# Tuning a nanobody against XisI

The target was XisI from Cyanophyceae: MAQLEKYRNSIKKVLTEYHKWVSGSANLDQESCLVFDEIHDQYFWLFMGWEGKKKIRNIQVHIRIKNDKIYIEEDWTEEGIANELLTEGVPKEDIVLAFHDPESRKFTEFAVV

The starting nanobody, numbered sequentially like the target, was: QVQLQESGGGLVQPGGSLRLSCAASGSTSGIYVMGWYRQVPGKERELVATITTEGRTTFADSARGRFTISRGNAKNTVYLQMNNLKPEDTAVYYCWSLGLTRDTAETWGQGTQVTVSS

Computed backbone of the complex, before any changes:
Amino acid sequence: MAQLEKYRNSIKKVLTEYHKWVSGSANLDQESCLVFDEIHDQYFWLFMGWEGKKKIRNIQVHIRIKNDKIYIEEDWTEEGIANELLTEGVPKEDIVLAFHDPESRKFTEFAVV
Amino acid sequence: QVQLQESGGGLVQPGGSLRLSCAASGSTSGIYVMGWYRQVPGKERELVATITTEGRTTFADSARGRFTISRGNAKNTVYLQMNNLKPEDTAVYYCWSLGLTRDTAETWGQGTQVTVSS
Repeated sequence: MAQLEKYRNSIKKVLTEYHKWVSGSANLDQESCLVFDEIHDQYFWLFMGWEGKKKIRNIQVHIRIKNDKIYIEEDWTEEGIANELLTEGVPKEDIVLAFHDPESRKFTEFAVV
Repeated sequence: QVQLQESGGGLVQPGGSLRLSCAASGSTSGIYVMGWYRQVPGKERELVATITTEGRTTFADSARGRFTISRGNAKNTVYLQMNNLKPEDTAVYYCWSLGLTRDTAETWGQGTQVTVSS
């Protein structure tokens, strides 16, 4: 559907802007990474690298498309990926705050499922 | 993490009023909705009222018309004004919040007792 392609583009745009923002900063121990699987609609923004002797792979954001809706599975941003998607024109009813249990979601006006 | 602190509970006669306050602290920038639940011993917590950052409110049928909810934007504070209180409003009232990020996970206060006695 043309709508799903708009959602894919919105997700990629939002995550790419976060990636560009942090890539302008000097951080020799960690690297910002984007992983976009548009075939299975899985979208990740993560940091990889080292904290001292500990190897890290810290997912900052995980988004997927399921049943024609955008599921935010992980979100460690300060402002919220949902807010960025609303700015891109994605309606609340097509966004699931999937890091919350389903019972809690019904109070947010975002989609439950 | 978010922490919630309630105040304003107490003992009141039927027909009286109380104002409950809840202040959020910690990682509050992602909070989207705040509100109040209540619990009578032996029963499940039930919704009383909620308010979103845009000011949209929701009320349980038992509260509609008698209670109002508002928020102080600068302080991440929510208020529940309870008027015309009845004995069946007796309960522990819990502040509740939910947000848009992992740092603003569902959070509950410790609760404040409201007792309406004839």

Every structure and every effect on binding described here was computed, not measured.

## CDR1 and CDR3

The first mutant was S29->N, in CDR1 of the binder, where the serine only grazed target E78. It was predicted to match the starting design, which remained the working design. The asparagine lay against target E78 and E79 and hydrogen bonded to them. Those bonds may have earned little because polar groups on exposed loops are already well served by water.

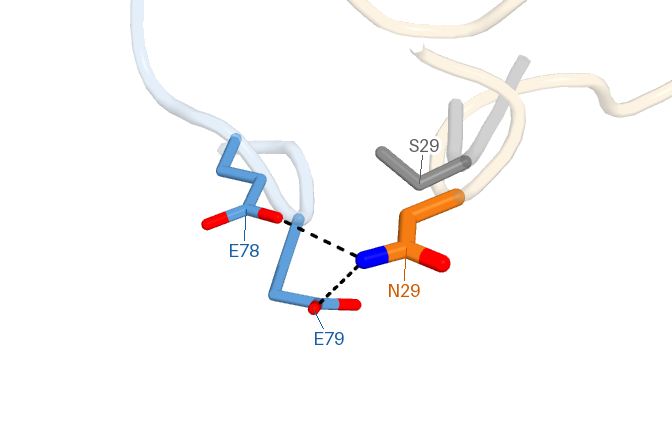
S29->N beside target E78 and E79, with the old side chain in gray, the new one in orange and target residues in blue. The close-ups each come from a single predicted structure, whose polar contacts are dashed; the description keeps to bonds found in a majority of the models.

L98->P/D103->N/A105->P changed CDR3. Binder L98 had rested on target H100 and S104, D103 had leaned on W76, and A105 had brushed H100. Predicted affinity decreased relative to the working design. The mutant had no reliable pose from which to read contacts. Proline restricts the backbone and lacks an amide hydrogen, so the loop may have been distorted, but no single change could be blamed.

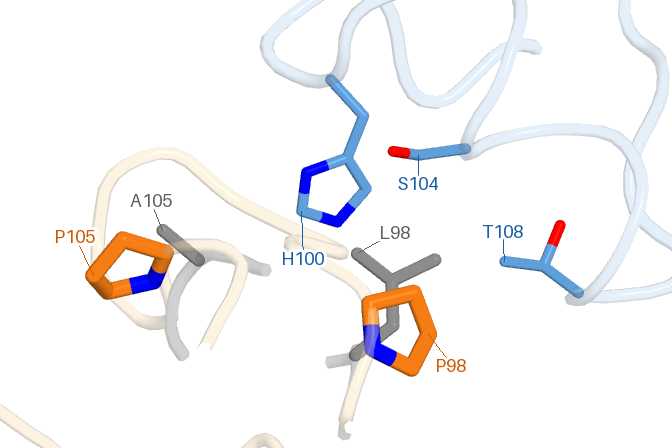
L98->P/A105->P laid onto the earlier design's pose, near target H100, S104 and T108.

G99->Q added a side chain to a CDR3 residue whose backbone hydrogen bonded to target H100. Binding was expected to decrease, and again the complex could not be placed with confidence. Glycine fits tight spaces and allows unusual backbone angles, and either property could have mattered here.

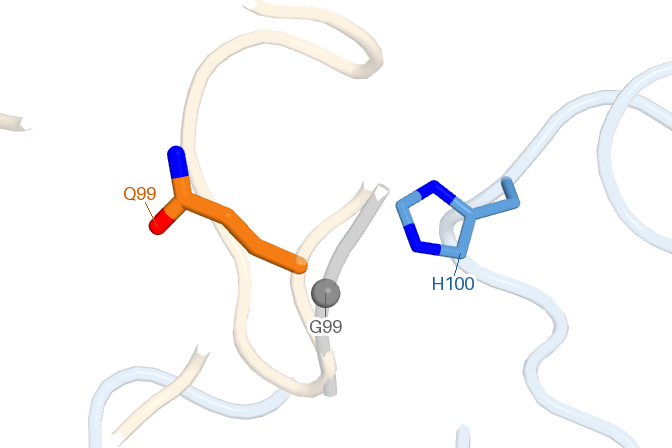
G99->Q next to target H100.

Next came L100->M/R102->H/A105->S, also in CDR3. Binder L100 had packed against target F110, while A105 lightly touched H100. Binder R102 had lain along target E74, D75, W76 and F99, forming a salt bridge with E74 and a backbone-to-backbone hydrogen bond with D75. The prediction was a probable impairment, with no trustworthy pose. A shorter, stiffer histidine might have covered arginine's patch poorly, though the other changes could have contributed.

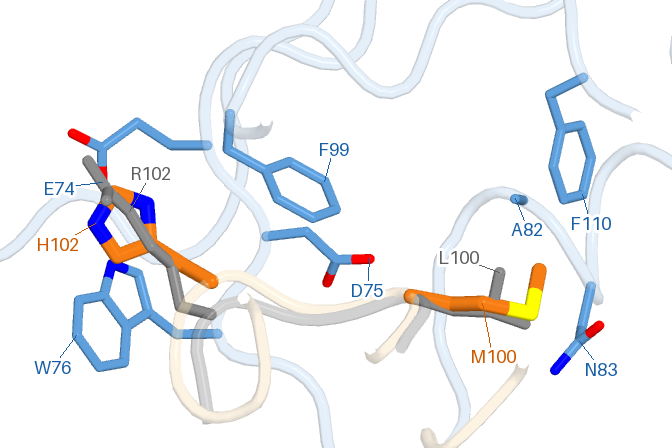
L100->M/R102->H among target E74, D75, W76, A82, N83, F99 and F110.

Y32->N replaced a CDR1 tyrosine that hydrogen bonded to target K92 and packed against T108 and F110. The mutant was predicted to outperform the working design and took its place. The asparagine hydrogen bonded to the backbone of target E109. Elsewhere, binder V33 gained packing against target F107 and T108, and binder T50 against F107. Removing the bulky ring probably let the nanobody settle closer to this loop.

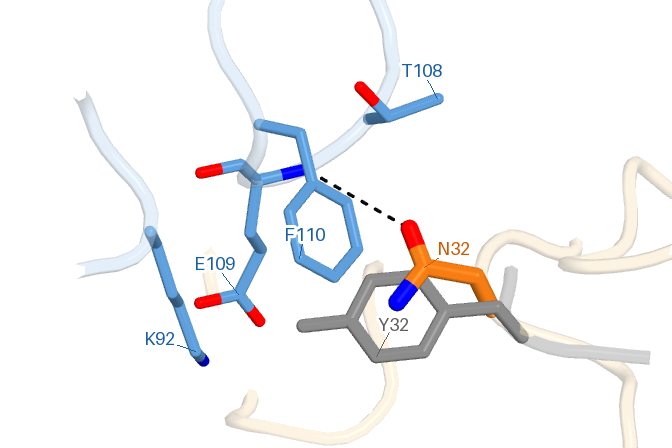
Y32->N with target K92, T108, E109 and F110.

L98->Y put an aromatic ring on the CDR3 residue that sat against target H100 and S104. Predicted affinity decreased sharply, and no dependable pose emerged. A plausible reading was that this spot had room for a leucine but not for a long, rigid tyrosine.

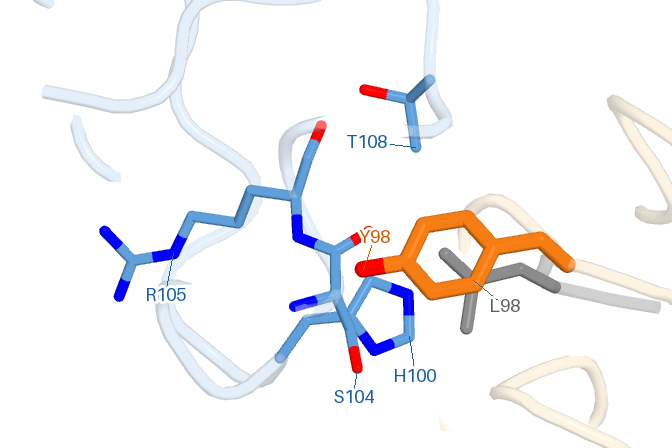
L98->Y near target H100, S104, R105 and T108.

S29->D altered the CDR1 serine, which now skimmed target E78 and E79. Binding was expected to stay level, and the working design kept its serine. The aspartate made no lasting contact with the target. An acid beside glutamates might seem costly, but this position apparently had enough freedom to keep clear of them.

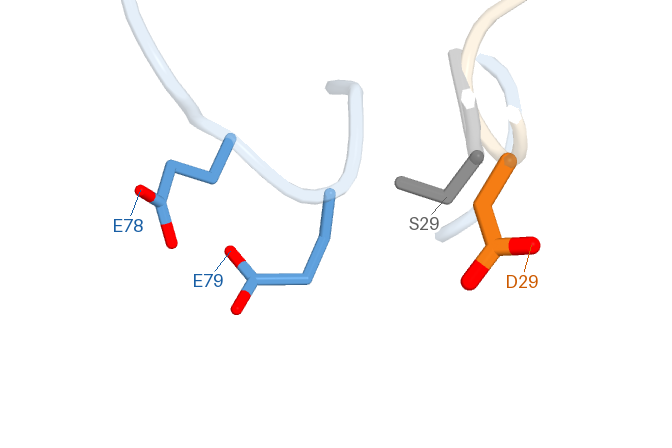
S29->D near target E78 and E79.

D103->A trimmed a CDR3 residue that by now only grazed target W76. It came out as a probable wash and was not adopted. The alanine lightly touched target D75 and W76, suggesting that the carboxylate had contributed little.

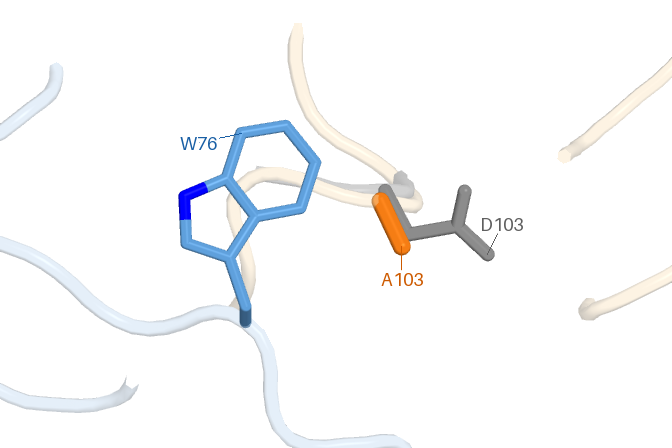
D103->A beside target W76.

G30->S changed a CDR1 glycine that had no consistent contact with the target. The mutant was predicted to beat the working design and was carried forward. The new serine only brushed target E78 and E79, but its neighbor, binder S29, gained a hydrogen bond to E79. Since extra bonds from position 29 had not helped earlier, the contacts explained this poorly. Serine may instead have steadied the loop.

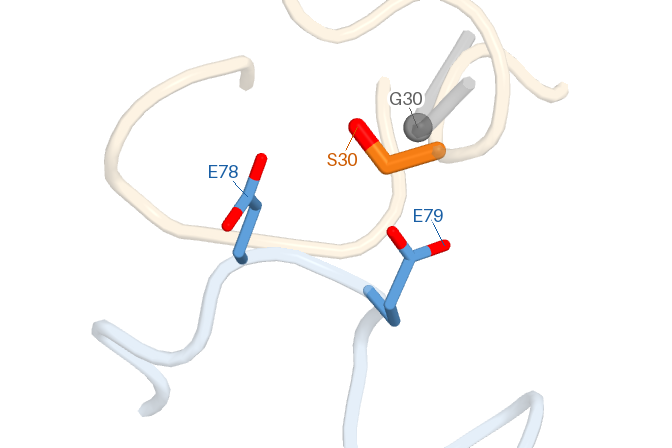
G30->S near target E78 and E79.

## CDR2 and its neighboring loops

N32->R/L98->F/D103->G spanned CDR1 and CDR3. Binder N32 had hydrogen bonded to the backbone of target E109 and packed against F110, L98 had rested on S104, and D103 on W76. Predicted affinity fell steeply.

The new contacts looked attractive in isolation. R32 formed a salt bridge with target E109 and a hydrogen bond to N83, and F98 lay against H100, S104, F107 and T108, while G103 grazed D75 and W76. But binder V33 lost its packing on target T108, and binder L47 and T50 lost theirs on F107. The larger side chains may have propped the surfaces apart, although their individual effects could not be separated.

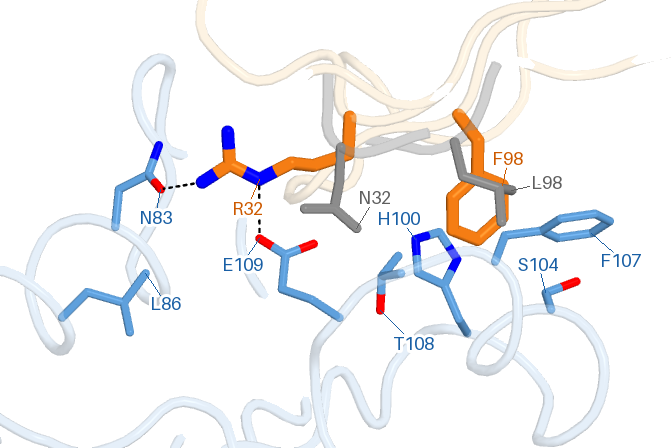
N32->R/L98->F among target N83, L86, H100, S104, F107, T108 and E109.

E54->G removed a CDR2 side chain with mixed interactions. The glutamate formed a salt bridge with target K92, but it also pressed against the like-charged E109, to which its backbone hydrogen bonded. Binding was expected to hold level, so the working design stood. Glycine kept only a faint touch on E109. Losing attraction and repulsion together may have roughly balanced out.

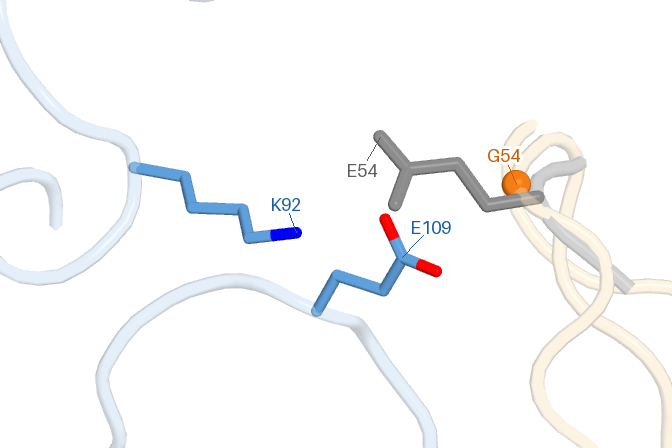
E54->G with target K92 and E109.

S30->N/E54->Q/L100->K changed a residue in each CDR. Binder S30 had skimmed target E78 and E79, E54 had sat between K92 and E109, and L100 had packed against L97 and F110. The prediction was a probable improvement, and all three changes entered the working design.

N30 hydrogen bonded to target N83 and the backbone of E78. Q54 gave up the salt bridge but kept its packing and backbone bond with E109, now without the charge conflict. K100 lay along target A82, N83 and F110 and hydrogen bonded to N83, as suits a side chain with a greasy stem and a polar tip. Binder N32 also gained packing on target T108, and L98 on H100, while S29 lost its bond to E79. This mutant alone could not show which change mattered most.

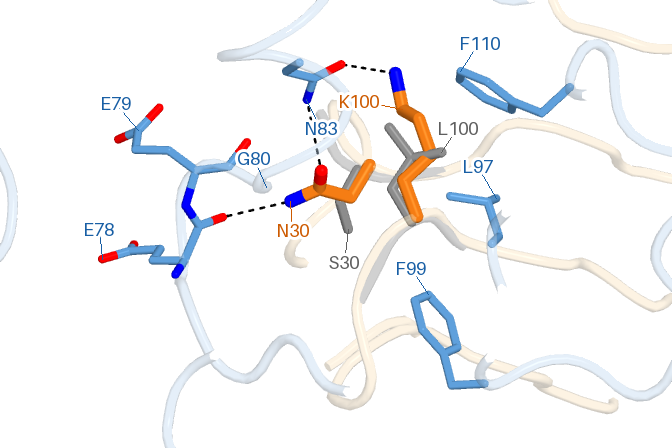
S30->N/L100->K among target E78, E79, G80, N83, L97, F99 and F110.

N30->S put serine back in CDR1, replacing the asparagine that bonded to target N83 and the E78 backbone. The mutant was predicted to underperform the working design by a wide margin. Serine barely reached E78, and the hydrogen bonds were gone. This isolated N30 as important in the presence of Q54 and K100, probably because its longer amide could bridge target groups that a short hydroxyl could not.

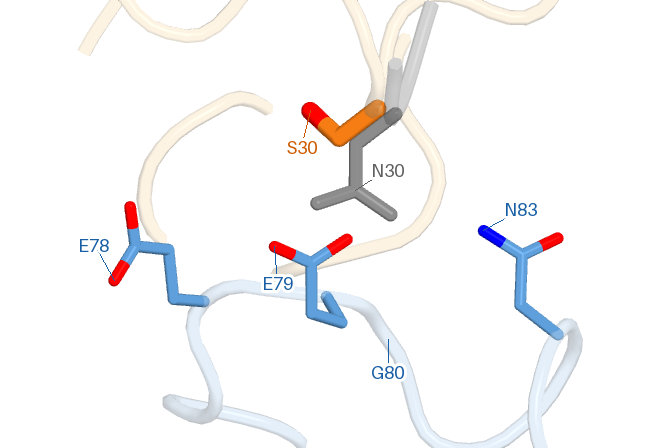
N30->S with target E78, E79, G80 and N83.

G55->E added an acid to CDR2 where the glycine had only a glancing contact with target E109. Predicted affinity was maintained, and the change was not kept. The glutamate found no stable partner on the target and presumably faced the solvent.

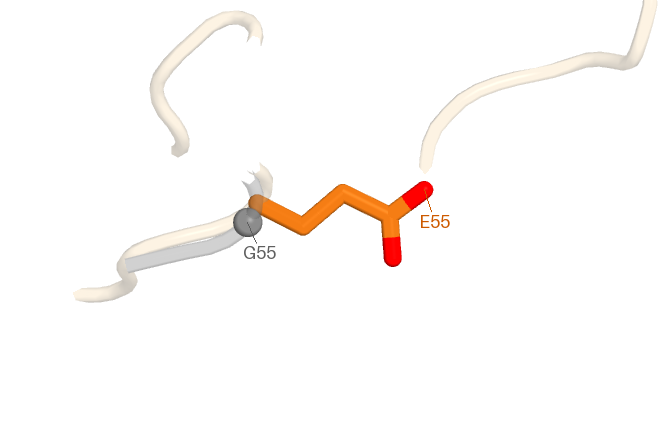
G55->E, with no target residue close enough to be drawn.

## The target surfaces around W76 and E109

R102->G stripped away the CDR3 side chain that lay across target E74, D75, W76 and F99 and paired with the charge of E74. Binding was expected to decrease greatly. Only the backbone-to-backbone hydrogen bond with D75 survived, and it was apparently not enough. Packing and salt bridge had vanished together, so either loss, or glycine's added flexibility, could have been responsible.

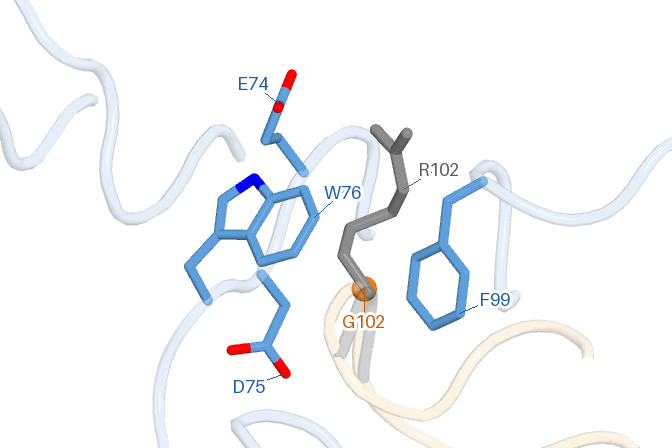
R102->G with target E74, D75, W76 and F99.

N32->M/T52->R/T53->N changed CDR1 and CDR2 around target E109. Binder N32 had packed against target T108, E109 and F110 and bonded to the E109 backbone. T52 had lain against E109 and hydrogen bonded to it, and T53 had just grazed it. The prediction pointed to a large impairment.

M32 packed against target L97, T108 and F110 but lacked the hydrogen bond. R52 bonded to the backbone of K106 and F107 instead of pairing with E109, and N53 had no regular contact. Binder Q54 also lost its hold on target E109, and V33 its packing on T108. Dismantling the network around E109 was the likely cost, though it could not be pinned on one change.

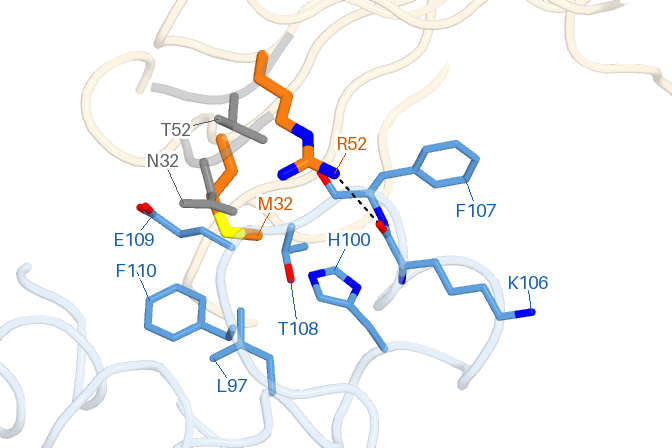
N32->M/T52->R among target L97, H100, K106, F107, T108, E109 and F110.

N32->D swapped the CDR1 amide for an acid of similar shape, at the position nestled against target T108, E109 and F110. The mutant was predicted to outperform the working design and replaced it. Aspartate kept the same packing and the hydrogen bond to the E109 backbone, so the contacts did not explain the gain. One possibility was that a carboxylate accepted that bond more strongly, despite the acidic side chain of E109 nearby.

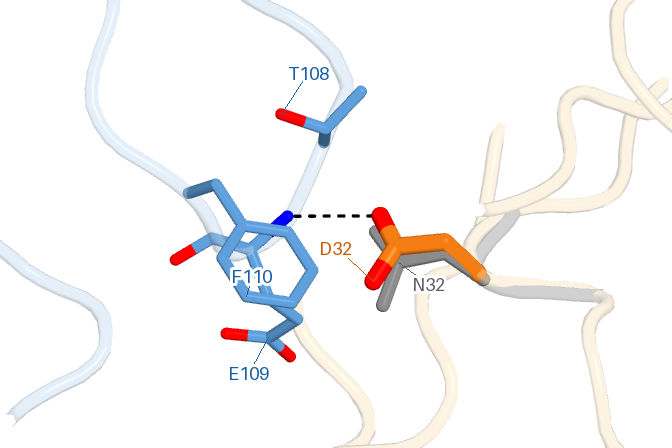
N32->D against target T108, E109 and F110.

R102->M replaced the CDR3 arginine, with its packing from target E74 to F99 and its E74 salt bridge, by a long, neutral residue. Predicted affinity was maintained, and arginine stayed in the working design. Methionine lost the salt bridge but still covered E74, D75, W76 and F99 and kept the backbone bond to D75. Set beside the glycine mutant, this suggested that a long, flexible side chain filling the patch mattered more than its charge.

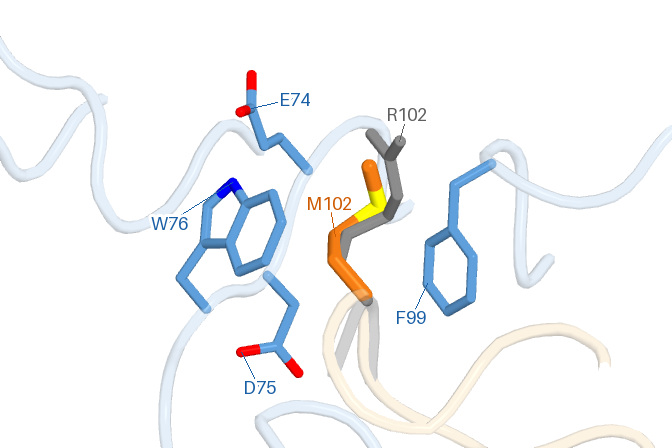
R102->M with target E74, D75, W76 and F99.

D103->Y placed a ring in CDR3 where the aspartate lightly touched target D75 and W76. Binding was expected to decrease. The tyrosine packed against target W76 and T77, so the added contact did not account for the result. Since alanine had been tolerated, the bulk may have disturbed the loop next to binder R102.

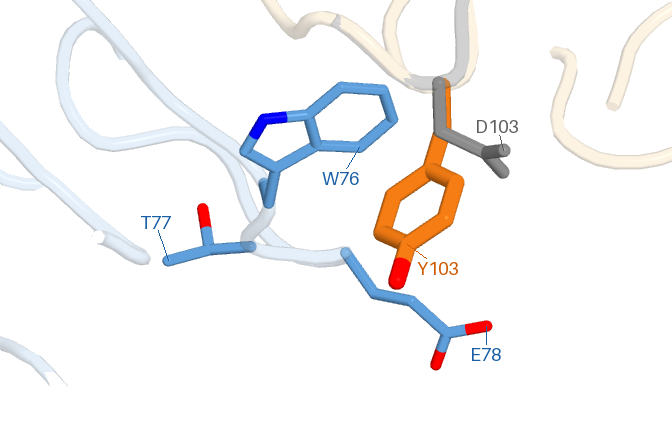
D103->Y near target W76, T77 and E78.

## What XisI wants from a binder

The best design overall carried G30->N/Y32->D/E54->Q/L100->K. It was predicted to bind far better than the starting nanobody, with a confidently modelled interface.

Its sequence was: QVQLQESGGGLVQPGGSLRLSCAASGSTSNIDVMGWYRQVPGKERELVATITTQGRTTFADSARGRFTISRGNAKNTVYLQMNNLKPEDTAVYYCWSLGKTRDTAETWGQGTQVTVSS

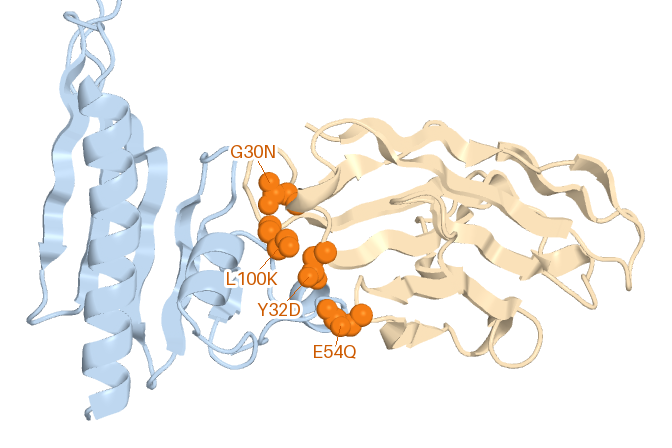
The whole final complex, with the target in pale blue, the binder in pale orange and the side chains that differ from the start as orange spheres.

The predictions favored a close fit around the target loop from F107 to F110. Target F107 was surrounded by binder V33, L47, T50, T58 and W96, and binder R56 hydrogen bonded to the backbone from K106 to T108. Position 32 did best with a small hydrogen bond acceptor for the E109 backbone, aspartate ahead of asparagine and both ahead of tyrosine. Binder T52 and Q54 also held E109, although neither was tested alone.

Near target E78 and N83, the predictions favored asparagine at binder position 30, with K100 as a compatible neighbor whose own contribution was not isolated. Position 102 needed a long side chain, arginine or methionine, across target E74, D75, W76 and F99. Against target H100, the original L98 and G99 fared better than any replacement tried. Positions 29 and 55 tolerated the polar changes made there and gained nothing from them.

The changes to avoid were bulky rings at 32, 98 and 103, glutamine at 99, serine in place of N30 and glycine at 102. Combinations that put long side chains at 32 and 52, or prolines in CDR3, also fared poorly. On this target, the predictions favored side chains that fitted closely and preserved their neighbors' packing over those that simply added contacts or salt bridges.